Antibody variants against Arabidopsis glutathione S-transferase U23

The target is the GST N-terminal domain of glutathione S-transferase U23 from Arabidopsis thaliana.

Target sequence: EEIILLDYWASMYGMRTRIALEEKKVKYEYREEDLSNKSPLLLQMNPIHKKIPVLIHEGKPICESIIQVQYIDELWPDTN

Starting Fv, with its heavy chain (HC) and light chain (LC) each numbered sequentially: VH: QVQLVQSGAEVKKPGASVKVSCKASGYISNDWVVNWVRQAPGQGLEWMGEIWIENGWAYYDEKFQGRVTMTRDTSISTAYMELSRLRSDDTAVYYCARLSKRGNIVSEYWGQGTTVTVSS VL: DIQMTQSPSFLSASVGDRVTITCRASQSVYKQLAWYQQKPEKAPKRLIYKASTLDSGVPSRFSGSGSGTEFTLTISSLQPEDFATYYCQQHFDPPFTFGQGTKLEIK

A model of the two together, with the target as the first chain:
């Protein structure tokens, strides 16, 4: 399963998603965005708001950090 | 080597505004973040907000209720904090703190502080 | 807002002592916690970030530990230059609040 996070190092919103992934020990590819020159992938995956963070799971974008955290909790529950 | 130099002390009357500057030297990248923190006499540290220098996005503590504006001028590597409708309890030292990332290290440097006194 | 409570508020100790200052968060901040030292009439200086990572140039007698809601700063052998006020700050959820401070005096 391929997981990509489009993010910015200082983002408090991106930080929540990073913490959620790392607490669940989920492997992901971190991609740092240049906020003054946003990548084509960011513009493709969040065309309406063009903002980070964007969590991409198997090619499908999830664009809001609150939703990203909920999504991660649902896919990787803390159950035995 | 990074140094932050803030503008000089200010004495203001209630209702006025103050604009504090924070100029970075020795580093030219725009990929940095400035935090503004104040400290009233004999009191602790209070976070006011931050500005992302790369895109100008600013985030504020709600307690300042639309009285604070943080801006930057990348051509002179300077961040600004403006506080309006000053009250006597805004008397404090105002600090800027610069965060920047190089590799996996996030460095943090502070300005010398700017004393703002609000008295009638 | 996440409230940060330090203990003790005031501490007097001798050179060579081991000193521990604690910081409690009102909710989990994971490891997003920094410790600062501030000397009179000077700007704060970051000592530790991410709960336990020592900042560049900070003496090894300083160490930090903890996660979640409870954190400690330890000075293993107190030196005269360690007279200062110490603050914790959470960097998990804005506003990025500080503890009220711990004033450390050297006897």
């Amino acid at each position: 399963e391929e997981i990509i996070l489009l993010d910015y190092w200082a983002s408090m919103y991106g930080m929540r998603t990073r913490i959620a992934l790392e607490e669940k020990k989920v492997k992901y590819e971190y991609r740092e965005e240049d906020l003054s020159n946003k990548s084509p992938l960011l513009l493709q995956m969040n065309p309406i708001h063009k903002k980070i963070p964007v969590l991409i799971h198997e090619g499908k974008p999830i664009c809001e950090s609150i939703i990203q955290v909920q999504y991660i909790d649902e896919l990787w529950p803390d159950t035995n | 080597q990074v140094q932050l130099v803030q503008s000089g002390a200010e004495v203001k009357k209630p209702g006025a505004s103050v604009k504090v500057s924070c100029k970075a030297s020795g580093y030219i990248s725009n990929d940095w973040v400035v935090n503004w923190v104040r400290q009233a006499p004999g009191q602790g540290l209070e976070w006011m907000g931050e500005i992302w220098i790369e895109n100008g996005w600013a985030y504020y503590d709600e307690k300042f209720q639309g009285r604070v504006t943080m801006t930057r001028d990348t051509s002179i590597s300077t961040a600004y904090m403006e506080l309006s409708r000053l009250r006597s309890d805004d008397t404090a030292v105002y600090y800027c703190a610069r965060l920047s990332k190089r590799g996996n290290i996030v460095s943090e440097y502070w300005g010398q502080g700017t004393t703002v006194t609000v008295s009638s | 807002d996440i409230q940060m409570t330090q203990s003790p508020s005031f501490l007097s100790a001798s050179v060579g002592d081991r000193v521990t200052i604690t910081c409690r968060a009102s909710q989990s901040v994971y490891k997003q916690l920094a410790w600062y030292q501030q000397k009179p009439e000077k700007a704060p200086k970051r000592l530790i970030y991410k709960a336990s990572t020592l900042d560049s140039g900070v003496p090894s007698r300083f160490s930090g530990s903890g996660s979640g809601t409870e954190f400690t700063l330890t000075i293993s052998s107190l030196q005269p230059e360690d007279f200062a006020t110490y603050y914790c700050q959470q960097h998990f959820d804005p506003p990025f609040t500080f503890g009220q401070g711990t004033k450390l005096e050297i006897k």

All structures and outcomes here are computed, so each comparison reflects a prediction about the interface and not a measured affinity.

The first variant carries HC E54P, in CDR-H2, and predicted affinity rises sharply over the starting design. The glutamate lies against target L35 and S36, with its negative charge close to that of target D34. Proline keeps the L35 contact and also meets target Y8. The likely benefit is that a compact nonpolar ring removes the repulsion and suits these aromatic and aliphatic neighbours; it may also stiffen the loop. This variant becomes the reference, the best design so far, on which further changes are made.

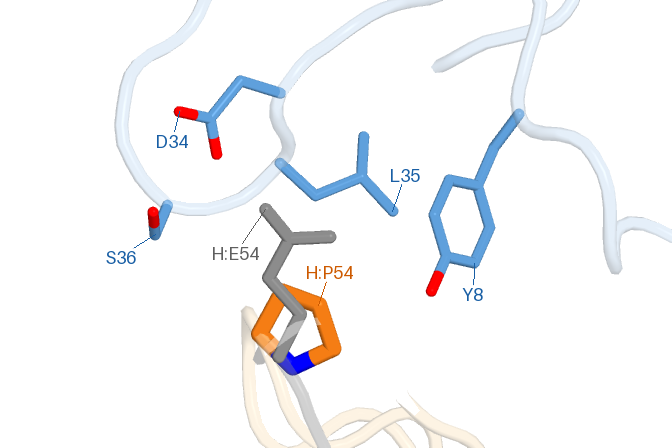
HC E54P beside target Y8, D34, L35 and S36, with the old side chain gray, the new one orange and the target residues blue. Dashes in these pictures mark polar contacts in a single prediction; the text counts only contacts that most of the models share.

With HC D31N, in CDR-H1, predicted affinity holds about steady. Aspartate and asparagine have nearly the same shape, and both hydrogen-bond to target Y8 and W9, which suggests that these bonds do not need a charge. A new hydrogen bond from HC N30 to target S36 brings no evident advantage, and the reference keeps its aspartate.

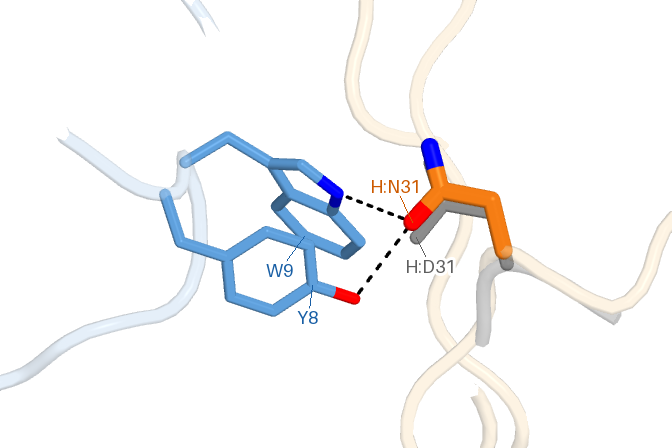
HC D31N with target Y8 and W9.

Combining HC V33L, LC Q32V and LC F92L is expected to hurt greatly. In the reference, HC V33 rests on target W9, LC Q32 meets target M15 and I19, and LC F92 also touches I19. The variant cannot be placed on the target with any certainty, so there are no new contacts to interpret. This comparison cannot assign the loss to any one change, and none is kept.

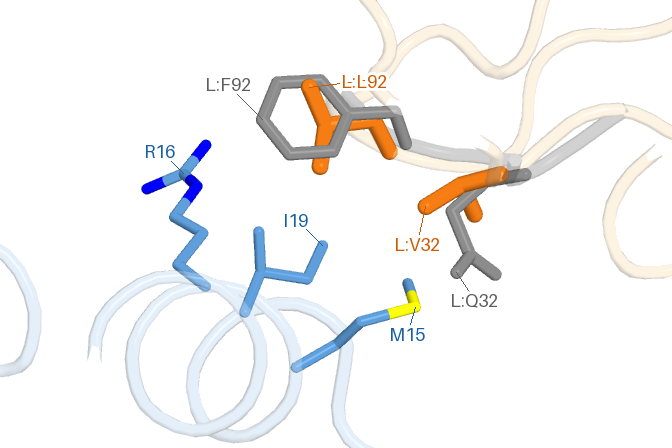
LC F92L and LC Q32V with target M15, R16 and I19.

Next comes HC N55D, in CDR-H2, and predicted affinity increases. The side chain lies against target L35 both before and after, so its own contact does not explain the gain. Nearby, HC W57 leaves target K51 for target M12 and Y13, while HC Y59 loses its contact with Y13. The benefit may come from this rearrangement or from the added charge. HC N55D joins HC E54P in the reference.

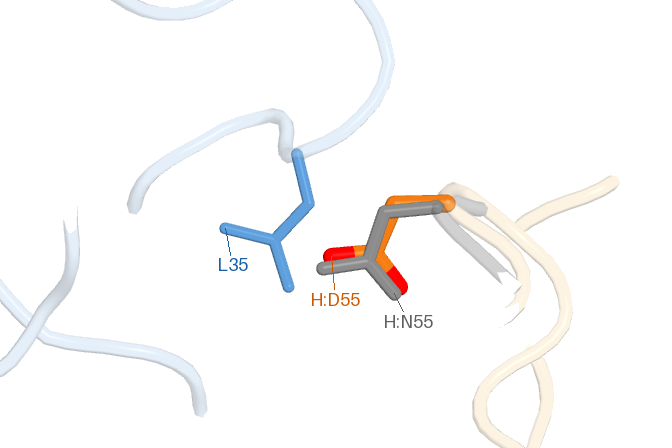
HC N55D next to target L35.

LC F96A, in CDR-L3, leaves predicted affinity essentially unchanged. The phenylalanine ring presses against target M12, which the much smaller alanine only grazes. Among other adjustments, HC W47 comes into contact with M12 as HC W57 loses it. The ring appears dispensable, perhaps because other binder residues surround this methionine. The reference stays as it is.

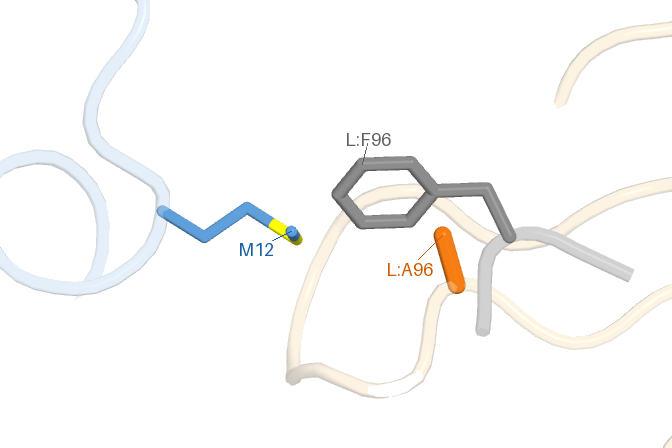
LC F96A next to target M12.

Predicted affinity is also about level for HC V33M, in CDR-H1. Valine touches target W9, and the longer methionine reaches both W9 and A10. A few contacts form elsewhere, while LC F92 loses target M15. There seems to be room for a flexible side chain here, but the added contact brings no clear gain, so valine stays.

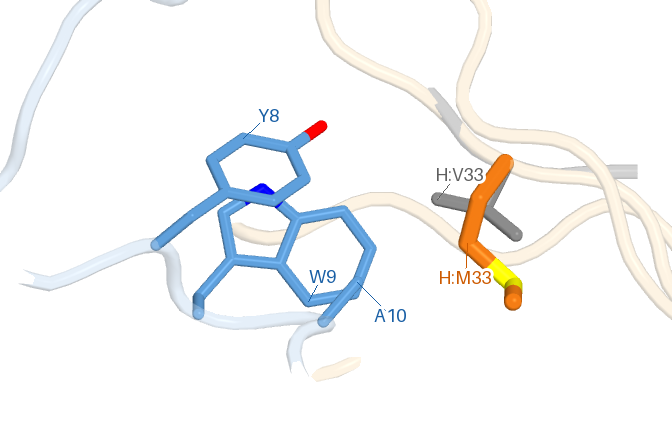
HC V33M with target Y8, W9 and A10.

On its own, LC F92L is expected neither to help nor to hurt. This CDR-L3 phenylalanine lies against the target's helical residues M15 and I19, whereas leucine only brushes them and target M12. Close aromatic packing therefore seems unnecessary here. The result also suggests that the earlier triple variant suffers from HC V33L, LC Q32V or an interaction among its changes. The leucine is not carried forward.

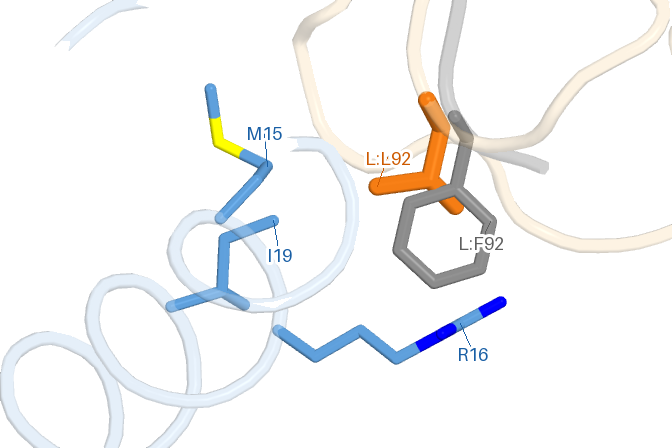
LC F92L with target M15, R16 and I19.

When HC W52E is made in CDR-H2, predicted affinity falls. Tryptophan spans target Y8, S11, L35 and I52, and glutamate retains only Y8. Neighbouring contacts go too, including HC V33 with target W9 and HC P54 with target Y8. A broad ring system can bridge several target loops at once, and a smaller, charged side chain is probably a poor match for this largely nonpolar patch. The reference keeps tryptophan.

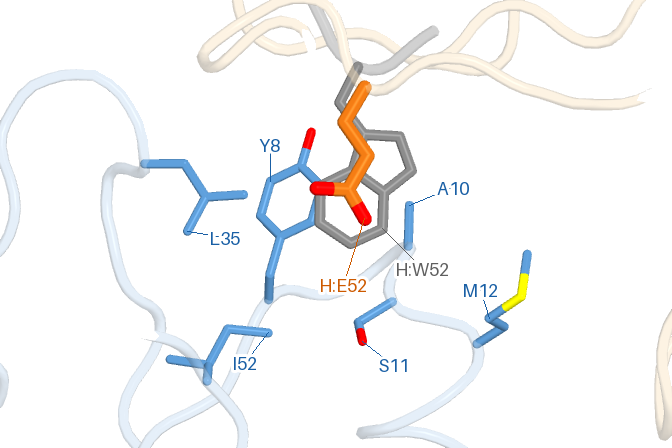
HC W52E among target Y8, A10, S11, M12, L35 and I52.

For HC V33F, predicted affinity decreases steeply. Phenylalanine contacts target A10 in place of W9, the binder shifts on the target, and HC D31 loses its hydrogen bonds to target Y8 and W9. Since methionine is tolerated at this position, being larger than valine is unlikely to be the whole problem. More plausibly, the rigid ring cannot bend into the available space and displaces its neighbours. The change is dropped.

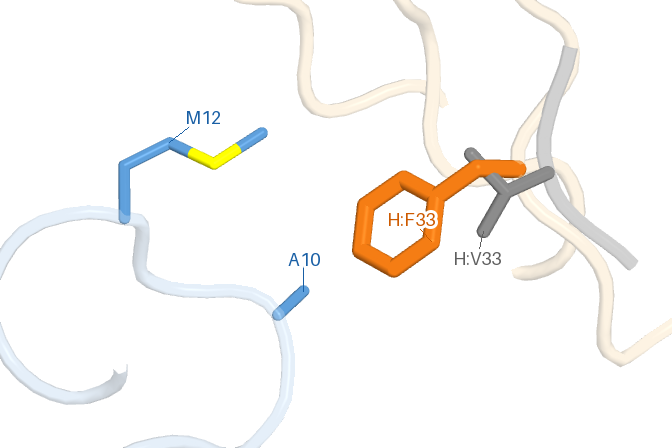
HC V33F with target A10 and M12, the old binder laid onto the new pose.

The change HC D31A is expected to hurt. Aspartate hydrogen-bonds to target Y8 and W9 and also leans on W9, while alanine makes no lasting contact with the target. The adjacent HC W32 now touches both residues and bonds to Y8 through a backbone hydrogen bond, but this apparently does not compensate. Read alongside the tolerated asparagine, the result points to a need for a hydrogen-bonding side chain. Aspartate remains in the reference.

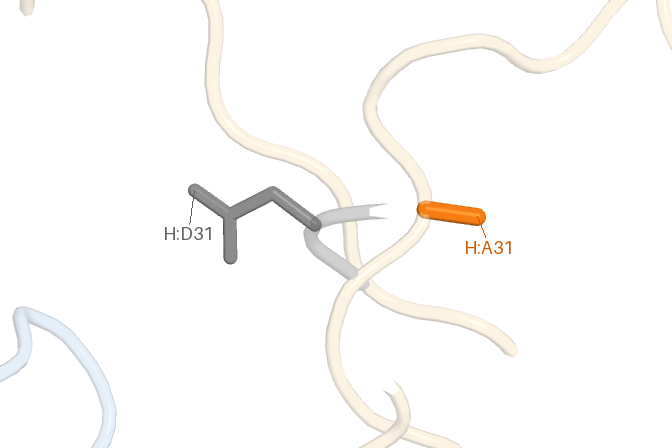
HC D31A, with the old binder laid onto the new pose and no target residue near enough to draw.

The next variant combines HC V106I, LC D93F and LC F96I, and predicted affinity falls a long way. The binder adopts a different pose, although HC I106 still touches target W9 as valine does. LC F93 gives up the aspartate's salt bridge to target R16 and lies against target E22, and LC I96 has no stable contact to replace the one with target M12. The lost salt bridge is a plausible contributor, but its effect cannot be separated from the other changes here. All three are set aside.

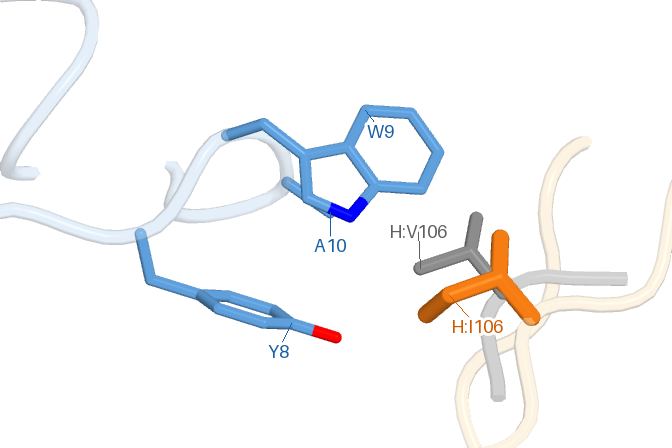
HC V106I with target Y8, W9 and A10, the old binder laid onto the new pose.

With LC F96L, predicted affinity hardly moves. Leucine preserves the phenylalanine's contact with target M12, as one might expect of another sizeable nonpolar side chain. Phenylalanine, leucine and alanine thus fare alike, suggesting that this position makes few demands on size. The reference is unchanged.

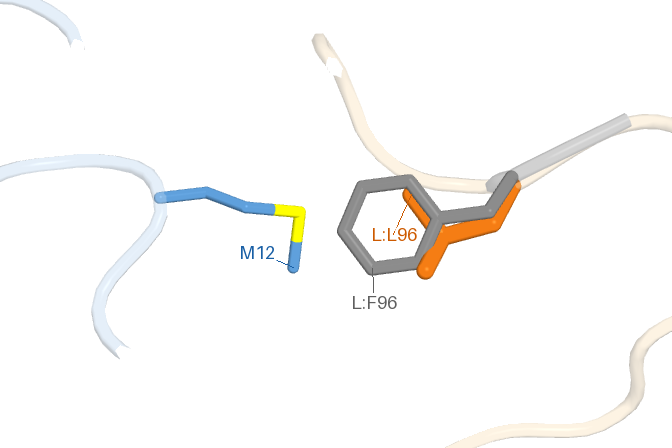
LC F96L next to target M12.

Predicted affinity decreases sharply with HC D31M. Methionine stretches along target Y8, E32 and D34 and has a backbone hydrogen bond to target W9, but it cannot reproduce the aspartate's polar side-chain bonding. HC V33 and HC L99 both lose contact with W9. The change removes a negative charge near target E32, yet the long side chain seems to disturb the packing around W9, which may be why it costs more than alanine. It is not kept.

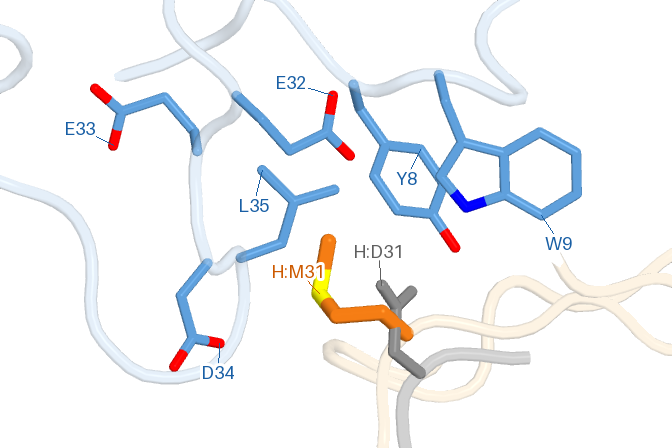
HC D31M among target Y8, W9, E32, E33, D34 and L35.

LC D93Y, in CDR-L3, is expected to hurt. Tyrosine still lies against target R16, but the aspartate's salt bridge is gone, and elsewhere HC V106 loses target W9. Contact with the arginine is apparently a poor substitute for pairing with its positive charge. This agrees with the loss in the variant containing LC D93F, and the reference retains aspartate.

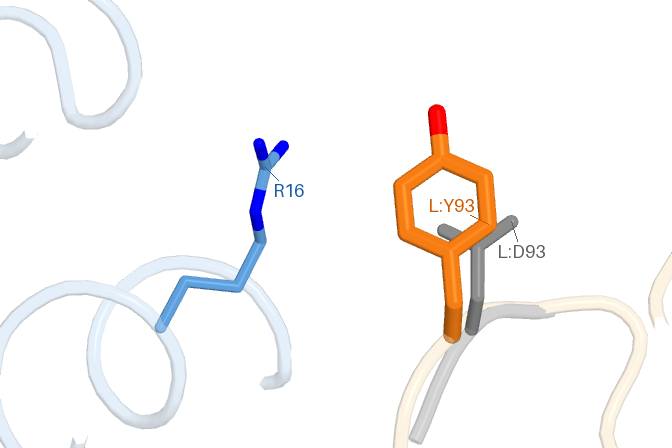
LC D93Y next to target R16.

When HC W32S, HC W57E and HC S100T are made together, predicted affinity rises slightly. HC positions 32 and 100 stay at the fringe before and after, the former just skimming target Y8 and W9 and the latter W9. At HC 57, tryptophan's contacts with target M12 and Y13 give way to a salt bridge between glutamate and target K51, and HC Y59 regains Y13. The new charge pair is a reasonable explanation, though no variant isolates it. All three changes enter the reference.

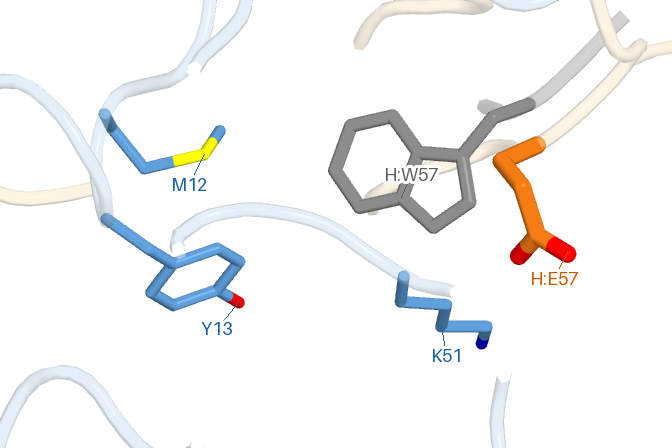
HC W57E with target M12, Y13 and K51.

On this updated reference, HC D31N again leaves predicted affinity about the same. Asparagine keeps the hydrogen bonds to target Y8 and W9 and adds packing against W9, while HC V33 loses target A10 and LC P94 loses target M12. The same outcome in two backgrounds supports the idea that shape and hydrogen bonding matter more than charge here. The change is not adopted.

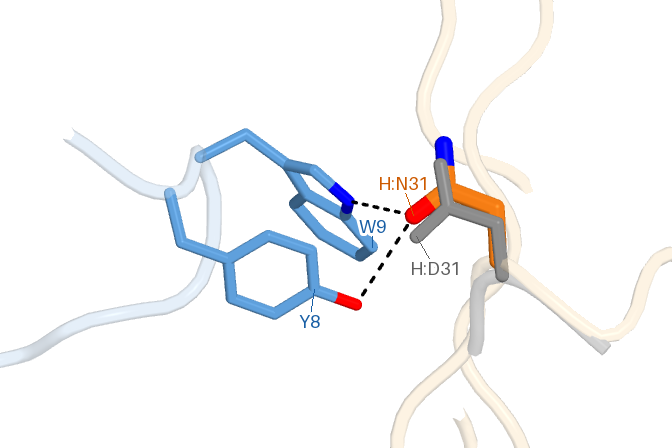
HC D31N beside target Y8 and W9.

The best design overall carries HC W32S, HC E54P, HC N55D, HC W57E and HC S100T, with the light chain unaltered. Its predicted affinity is far above that of the starting design, and its interface is modelled with confidence.

Its sequence: VH: QVQLVQSGAEVKKPGASVKVSCKASGYISNDSVVNWVRQAPGQGLEWMGEIWIPDGEAYYDEKFQGRVTMTRDTSISTAYMELSRLRSDDTAVYYCARLTKRGNIVSEYWGQGTTVTVSS VL: DIQMTQSPSFLSASVGDRVTITCRASQSVYKQLAWYQQKPEKAPKRLIYKASTLDSGVPSRFSGSGSGTEFTLTISSLQPEDFATYYCQQHFDPPFTFGQGTKLEIK

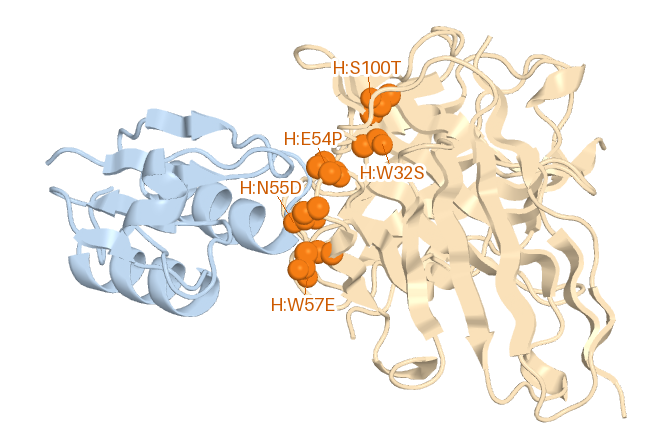
The whole final complex, with the target pale blue, the binder pale orange and the side chains that differ from the start as orange spheres.

The predictions favor a binder that fits closely around target Y8 and W9. That means a short hydrogen-bonding side chain, aspartate or asparagine, at HC 31, and a compact or flexible nonpolar one, valine or methionine, at HC 33. In CDR-H2, they favor tryptophan at HC 52 to bridge the target's loops, proline at HC 54 beside target Y8 and L35, and aspartate at HC 55. Acidic partners for the target's basic residues also appear useful, more clearly at LC 93 opposite R16 and tentatively at HC 57 opposite K51. LC 92 and LC 96, which face the helical patch of target M12, M15 and I19, each accept smaller nonpolar residues with little predicted effect.

The predictions argue against glutamate at HC 54 near target D34, nonpolar replacements at HC 31, a bulky ring at HC 33, glutamate in place of the HC 52 tryptophan, and trading the LC 93 salt bridge for an aromatic contact.